Designing a nanobody against a PTS EIIB type-3 domain

The target is a PTS EIIB type-3 domain-containing protein from Bacilli, and the binder is a nanobody of 116 residues.

Target sequence: MANILLCCNEGMSTSFLVKKMQEVADANGLKVKIWAVSEPKVDTESKEADVVLLGPQIAFMRDTIAERLGTRIPVQAINAEDFGRLNASKILKEGLMLIRKNREEKGE

Starting nanobody: EVQLVESGGGQVETGGSLRLSCQASGSTSSIYAMAWFRQRPGKEREFVATIFIRDGFTTYGSSVKGRFTISRDNAKSTVYLQMNSLKPEDTAVYYCYAYSKSGESWGQGTQVTVSS

A model of the two together, with the target as the first chain:
């Protein structure tokens, strides 16, 4: 099971992206949980996450958020063009690759 | 449901400017983002620009960044695409796009032709 947390500033656009990403995962038989929160909730919600993906509007916070969360899970900003066109398949694949890379680096 | 009507297309010389408009109607309060896509002759539809309605955040395709600007008029449920420094390769049908609580909506497109 891969747990993917999306974080953006307060907007409804992320809920459609989450829905599209979950649909892609289901269609490919992938066992994933995908959800989204606003930035103030990311510290609490990331405890259940394997990766944090940031909406491009808060990409400037990437280093700050990564430092607060430590090295346990990767934190990455979503490419702004992919986000704008709702490229759910590419965003999902990148999230899963970050999880795999992190697990390989930690000998898992 | 959301309906989209584009306007402002036409013919312009290389180096010129055009401003496209897209008027949204229907369930416009449920729109999360509005965008422009284009389809060049013989090519697949490609992303041009998006504006997110609640926070005004904008994103651009790499081929138009720095030349095109997407903006909105909150009072009129209208988005604009200001196209500057136009090139012949910008010739395309430009489509307005919205995504909302009810799904995706597309306009019928407006032709932009850039002559040399």
């Amino acid at each position: 099971m891969a747990n993917i947390l999306l974080c953006c500033n307060e907007g409804m656009s992320t809920s459609f992206l989450v829905k599209k990403m979950q649909e892609v995962a289901d269609a490919n038989g992938l066992k994933v949980k995908i959800w989204a929160v606003s930035e103030p909730k990311v510290d609490t919600e990331s405890k259940e996450a394997d990766v944090v993906l940031l909406g491009p509007q808060i990409a400037f916070m990437r280093d700050t958020i990564a430092e607060r969360l430590g090295t346990r899970i990767p934190v990455q900003a979503i490419n702004a063009e992919d986000f704008g066109r709702l490229n759910a398949s590419k965003i999902l694949k990148e999230g899963l690759m970050l999880i795999r890379k992190n697990r390989e680096e930690k000998g898992e | 449901e959301v309906q989209l009507v584009e306007s402002g297309g036409g013919q312009v010389e290389t180096g010129g400017s055009l401003r496209l408009s897209c008027q949204a109607s229907g369930s416009t309060s449920s729109i999360y983002a509005m965008a422009w896509f284009r389809q060049r002759p013989g090519k697949e539809r490609e992303f041009v620009a998006t504006i997110f309605i609640r926070d005004g955040f904008t994103t651009y395709g790499s081929s138009v960044k720095g030349r095109f600007t997407i903006s909105r008029d909150n009072a009129k449920s209208t988005v604009y695409l200001q196209m500057n420094s136009l090139k012949p390769e910008d010739t395309a049908v430009y489509y307005c796009y919205a995504y909302s609580k009810s799904g995706e909506s597309w306009g019928q497109g407006t032709q932009v032709t850039v002559s040399s």

The site is largely helical. One stretch of the target presents S13, F16 and K20, another runs from A80 to L86, and a loop contributes P56 and Q57. Every structure and outcome here comes from comparing computed models, and none is measured. Each mutant is an edited nanobody, built from and compared with the best design so far, called the parent sequence.

In the binder's CDR2, F52 rests against target F83 and G84, while Y99 in CDR3 meets target S13, F16 and L86. Would you expect F52V/Y99I to destabilise the complex?

Result: Yes, the complex is predicted to be less stable, and the mutant has no reliable pose. Smaller aliphatic side chains may fail to cover what the rings cover, though neither edit can be blamed alone.

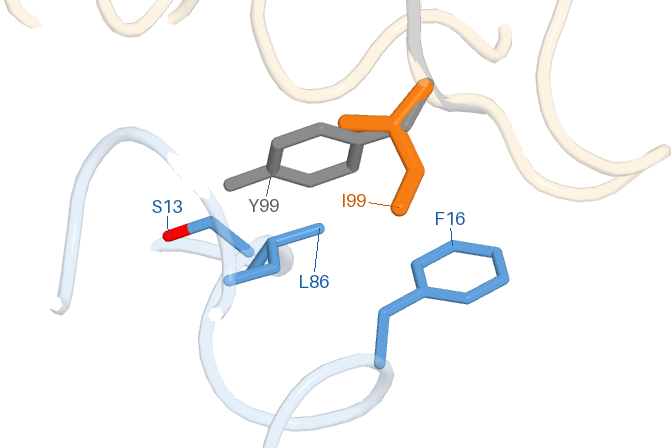
Y99I is laid onto the parent's pose, with the old side chain gray, the new one orange, and target S13, F16 and L86 blue. These views use one predicted model apiece and draw its polar contacts as dashes; only those that persist from model to model count as bonds in the text.

F57, in the binder's CDR2, lies against target P56 and Q57. True or false: F57N would cost the binder some of its binding.

Result: True, binding is predicted to fall. The mutant cannot be placed with confidence. Aromatic rings stack well on proline, and a small polar amide is probably a poor substitute.

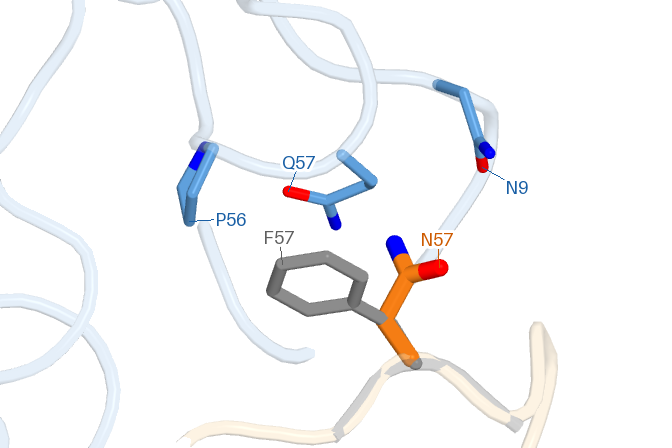
F57N is overlaid on the parent's pose beside target N9, P56 and Q57.

Y99F removes only the hydroxyl from the CDR3 ring that touches target S13, F16 and L86. Is this mutant predicted to be the better binder?

Result: No, it is predicted to be worse, with an uncertain pose. The hydroxyl seems to matter, although the parent's contacts do not show why.

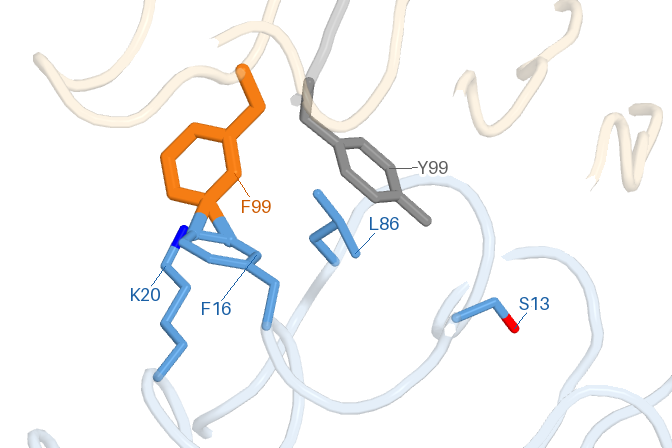
Y99F is shown with target S13, F16, K20 and L86.

F52W enlarges the CDR2 ring that sits on target F83 and G84. How would it change the binder's engagement with the target?

Result: It weakens predicted engagement, and no dependable pose emerges. The bulkier indole may not fit so close to the target's backbone.

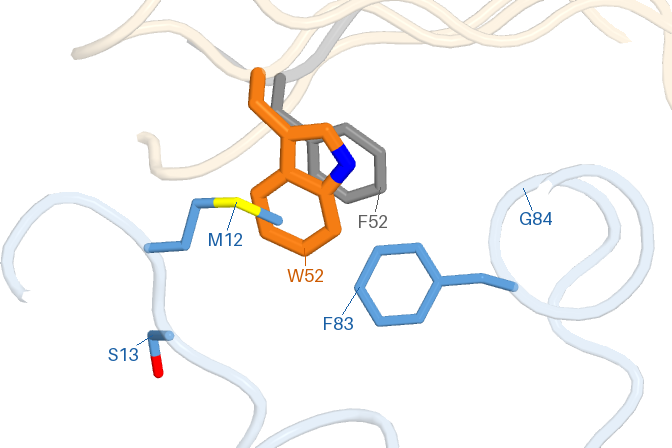
F52W appears among target M12, S13, F83 and G84.

Binder F57 covers target P56 and Q57, whereas G103 in CDR3 makes no lasting contact. Would you expect F57T/G103S to destabilise the complex?

Result: Yes, the modelled complex is destabilised and its arrangement is uncertain. As with F57N, losing the ring is a plausible cause, but replacing glycine could also disturb CDR3.

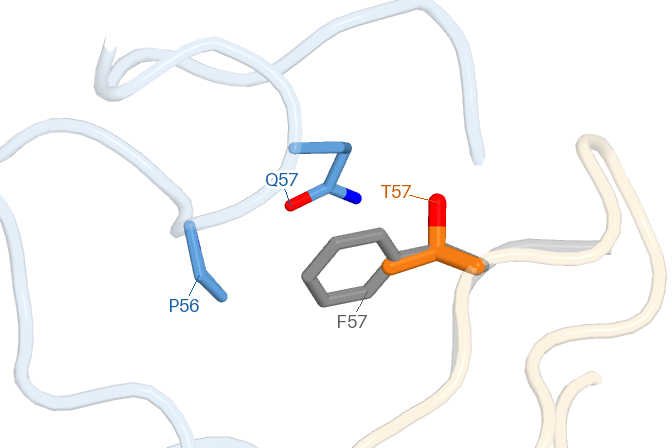
F57T is superimposed on the parent's pose near target P56 and Q57.

M34 in CDR1 has no consistent contact with the target, and T59 in CDR2 touches target A80. True or false: M34I/T59I would cost the binder some binding.

Result: False, it is predicted to gain binding, and both edits join the parent sequence. I59 reaches target F83 and G84 as well as A80, while I34 still has no regular partner. A larger nonpolar side chain probably suits this helical patch, though an indirect effect of I34 remains possible.

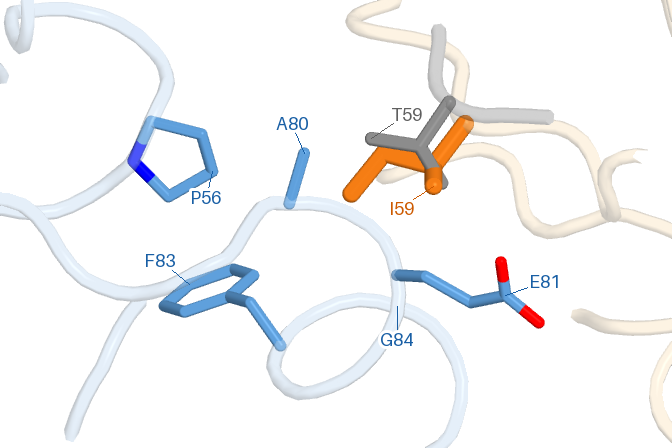
T59I is shown with target P56, A80, E81, F83 and G84.

In this parent, binder Y99 touches target F16, K20 and L86 and hydrogen-bonds to the F16 backbone. E104, also in CDR3, forms a salt bridge with target K20. Is Y99K/E104D predicted to be the better binder?

Result: No, it is predicted to be far worse and has no trustworthy pose. Lysine removes the ring and may bring positive charge near target K20, while the shorter aspartate may struggle to keep the salt bridge.

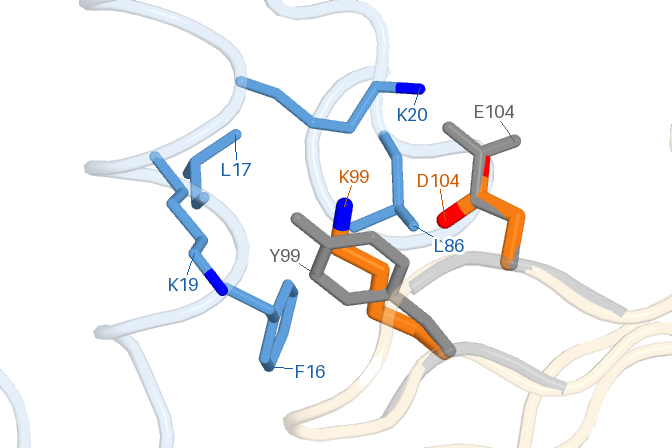
Y99K/E104D is laid onto the parent's pose with target F16, L17, K19, K20 and L86.

In CDR2, R54 forms a salt bridge with target E10, and I59 sits against target A80, F83 and G84. How would R54N/I59L change engagement?

Result: It greatly weakens predicted engagement, leaving the binder's placement unresolved. The lost charge pair, leucine's different branching, or both could be responsible.

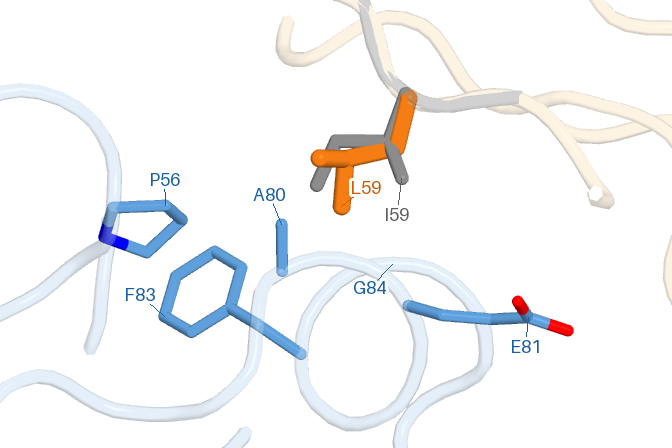
I59L is overlaid on the parent's pose near target A80, F83 and G84.

Binder F57 still lies on target P56 and Q57, and K101 in CDR3 has no steady partner. Would you expect F57Y/K101W to destabilise the complex?

Result: No, the complex is predicted to be stabilised, and both edits are carried forward. Y57 keeps the loop contacts and adds target M12, while W101 lies across target S15, F16 and K19. Elsewhere, binder Y32 gains contact with target L86 and a hydrogen bond to the S13 backbone, and binder D55 meets target M12. Tryptophan plausibly helps by covering more of the helix, but the two edits are not tested separately.

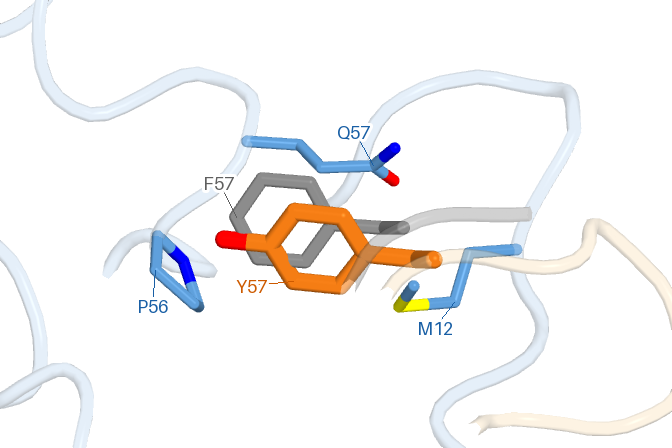
F57Y appears beside target M12, P56 and Q57.

Binder F52 now touches target M12, F83 and G84, and binder E104 touches target F16 while pairing with K20. True or false: F52A/E104D would cost the binder some binding.

Result: True, a large loss is predicted, with no reliable pose. Alanine probably leaves a gap where the ring sits, and aspartate may again be too short.

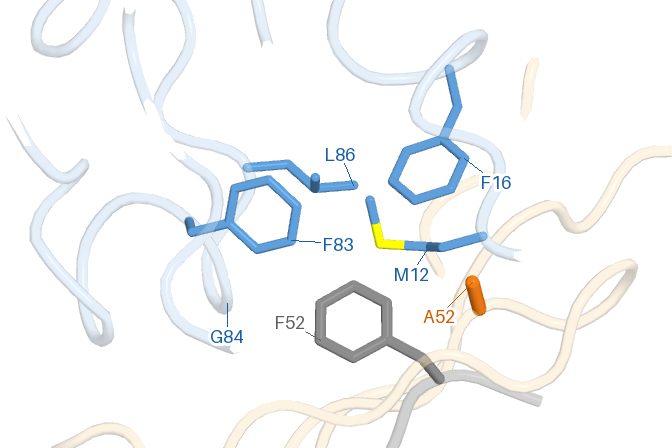
F52A is shown with target M12, F16, F83, G84 and L86.

Binder Y57 contacts target M12, P56 and Q57, while S100 in CDR3 only grazes target F16. Is Y57H/S100F predicted to be the better binder?

Result: No, it is predicted to be far worse, and its position on the target is uncertain. The smaller, more polar histidine may cover the loop poorly, or phenylalanine may crowd CDR3.

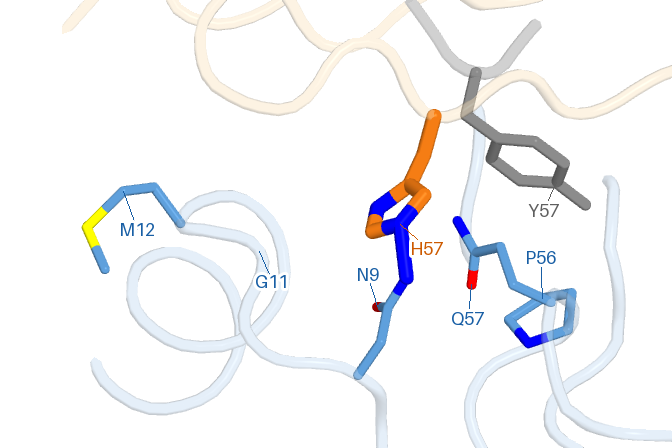
Y57H is drawn with target N9, G11, M12, P56 and Q57.

S100R puts a long, positively charged side chain where the binder's serine brushes target F16. How would it change engagement?

Result: It weakens predicted engagement. R100 also just brushes F16, so the contacts do not explain the loss. One possibility is that this CDR3 position prefers a small residue.

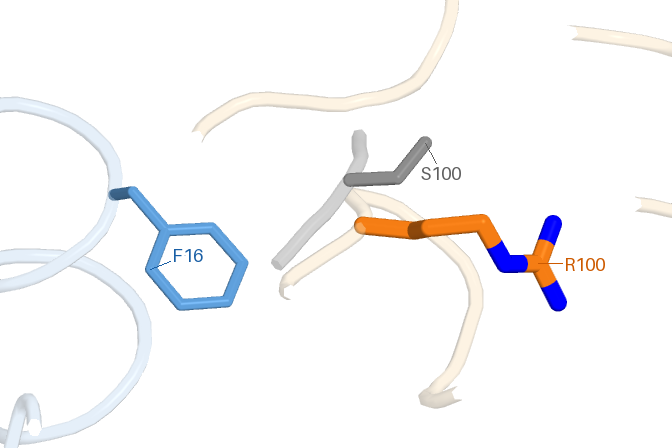
S100R is shown beside target F16.

Binder F52 covers target M12, F83 and G84, and binder Y57 covers target M12, P56 and Q57. Would you expect F52W/Y57I to destabilise the complex?

Result: Yes, strong destabilisation is predicted, and no convincing pose is found. F52W is unfavourable alone in the starting design, and removing the ring at 57 probably adds to the cost.

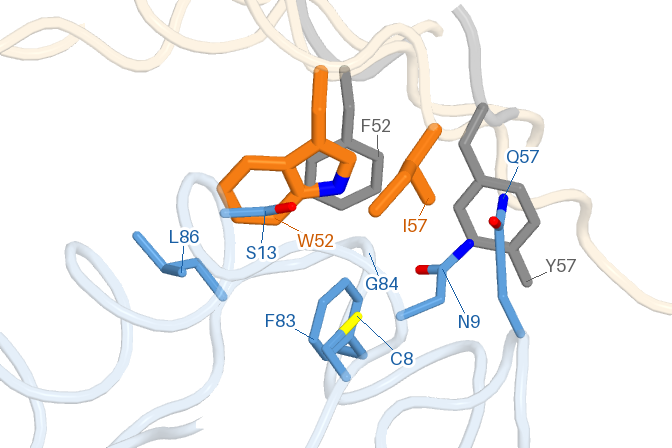
F52W/Y57I appears with target residues including S13, Q57, F83, G84 and L86.

D55 in CDR2 touches target M12. Binder Y99 now lies against target F16, R85 and L86 and hydrogen-bonds to the R85 backbone. True or false: D55E/Y99G would cost the binder some binding.

Result: True, predicted binding falls steeply. E55 still touches target M12, but G99 retains only a glancing contact with target L86, and binder Y32 loses its hydrogen bond to target S13. These changes point to the missing tyrosine, although D55E may contribute.

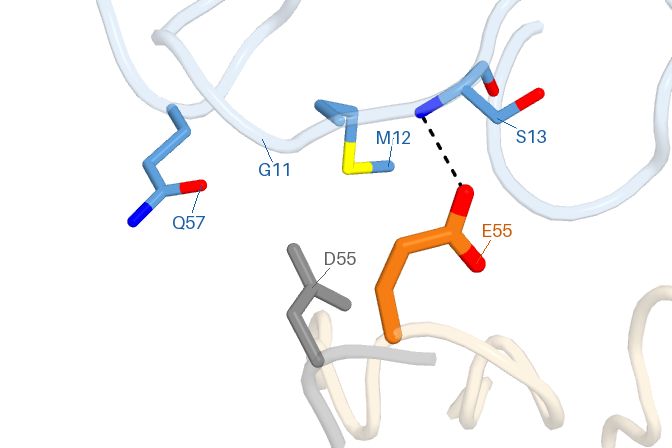
D55E is drawn with target G11, M12, S13 and Q57.

I59T restores the starting threonine where the binder's isoleucine meets target A80, F83 and G84. Is this mutant predicted to be the better binder?

Result: No, it is predicted to be worse. T59 touches target A80 and G84 and hydrogen-bonds to the A80 backbone, but misses F83. Binder D55 and Y57 also lose target M12. This single edit isolates position 59 and suggests that nonpolar coverage is worth more here than the hydrogen bond.

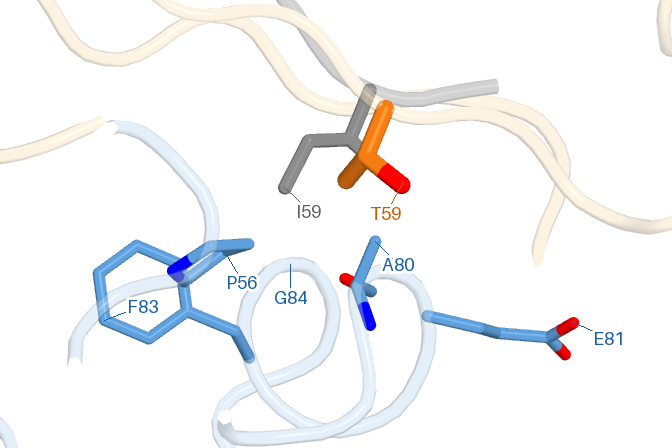
I59T is shown with target P56, A80, E81, F83 and G84.

Y32 in CDR1 touches target S13, F16 and L86 and hydrogen-bonds to the S13 backbone. How would Y32V change engagement?

Result: It strengthens predicted engagement, and the edit is kept. V32 holds on to target S13 and F16 but gives up L86 and the hydrogen bond. Binder F52 gains target S13, while binder D55 and Y57 lose target M12. The contacts alone do not explain the gain, though a smaller residue may let F52 settle more comfortably.

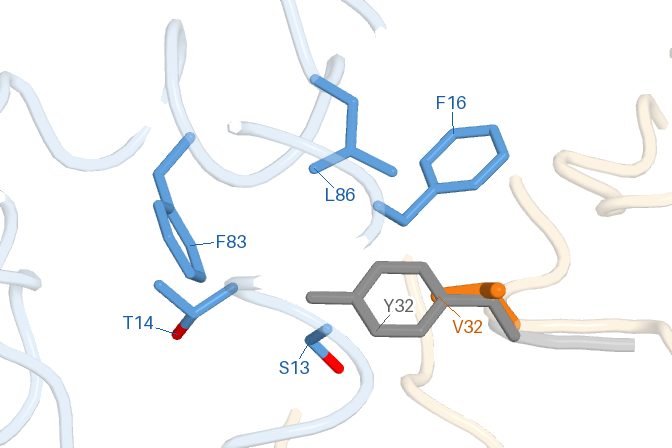
Y32V appears among target S13, T14, F16, F83 and L86.

The best design overall carries Y32V/M34I/F57Y/T59I/K101W. It is predicted to bind far better than the starting nanobody, and its interface is modelled with confidence.

Final sequence: EVQLVESGGGQVETGGSLRLSCQASGSTSSIVAIAWFRQRPGKEREFVATIFIRDGYTIYGSSVKGRFTISRDNAKSTVYLQMNSLKPEDTAVYYCYAYSWSGESWGQGTQVTVSS

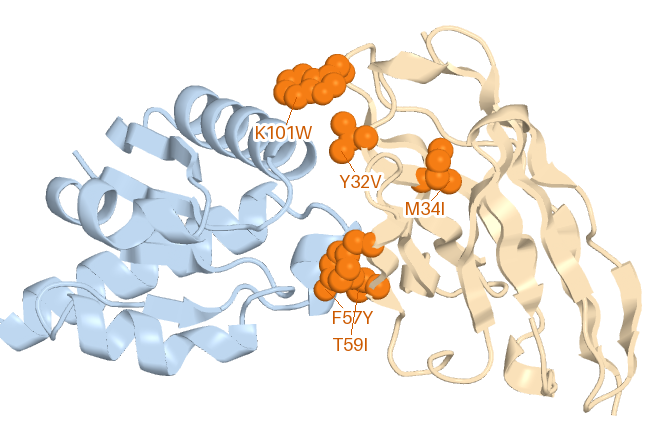
The whole final complex shows the target in pale blue, the binder in pale orange, and the side chains that differ from the start as orange spheres.

What, then, does this target want from a binder? Around target A80, F83 and G84, the predictions favour closely fitted nonpolar side chains: phenylalanine at binder position 52 and isoleucine at 59. Binder F47 and T50, neither of them varied, support this patch, with T50 hydrogen-bonding to the backbone of target G84. Over target P56 and Q57, the predictions favour phenylalanine or tyrosine at binder position 57.

Around target F16, they favour a compact valine at binder position 32 and tyrosine, hydroxyl included, at 99. Tryptophan at 101 and a glutamate at 104 that pairs with target K20 also belong to the favoured interface, though those positions are only changed alongside others.

Single edits argue against tryptophan at binder position 52, asparagine at 57, threonine at 59, phenylalanine at 99 and arginine at 100. With less certainty about the cause, paired edits also argue against stripping the rings from 52 or 99, shortening E104, or replacing R54 together with I59.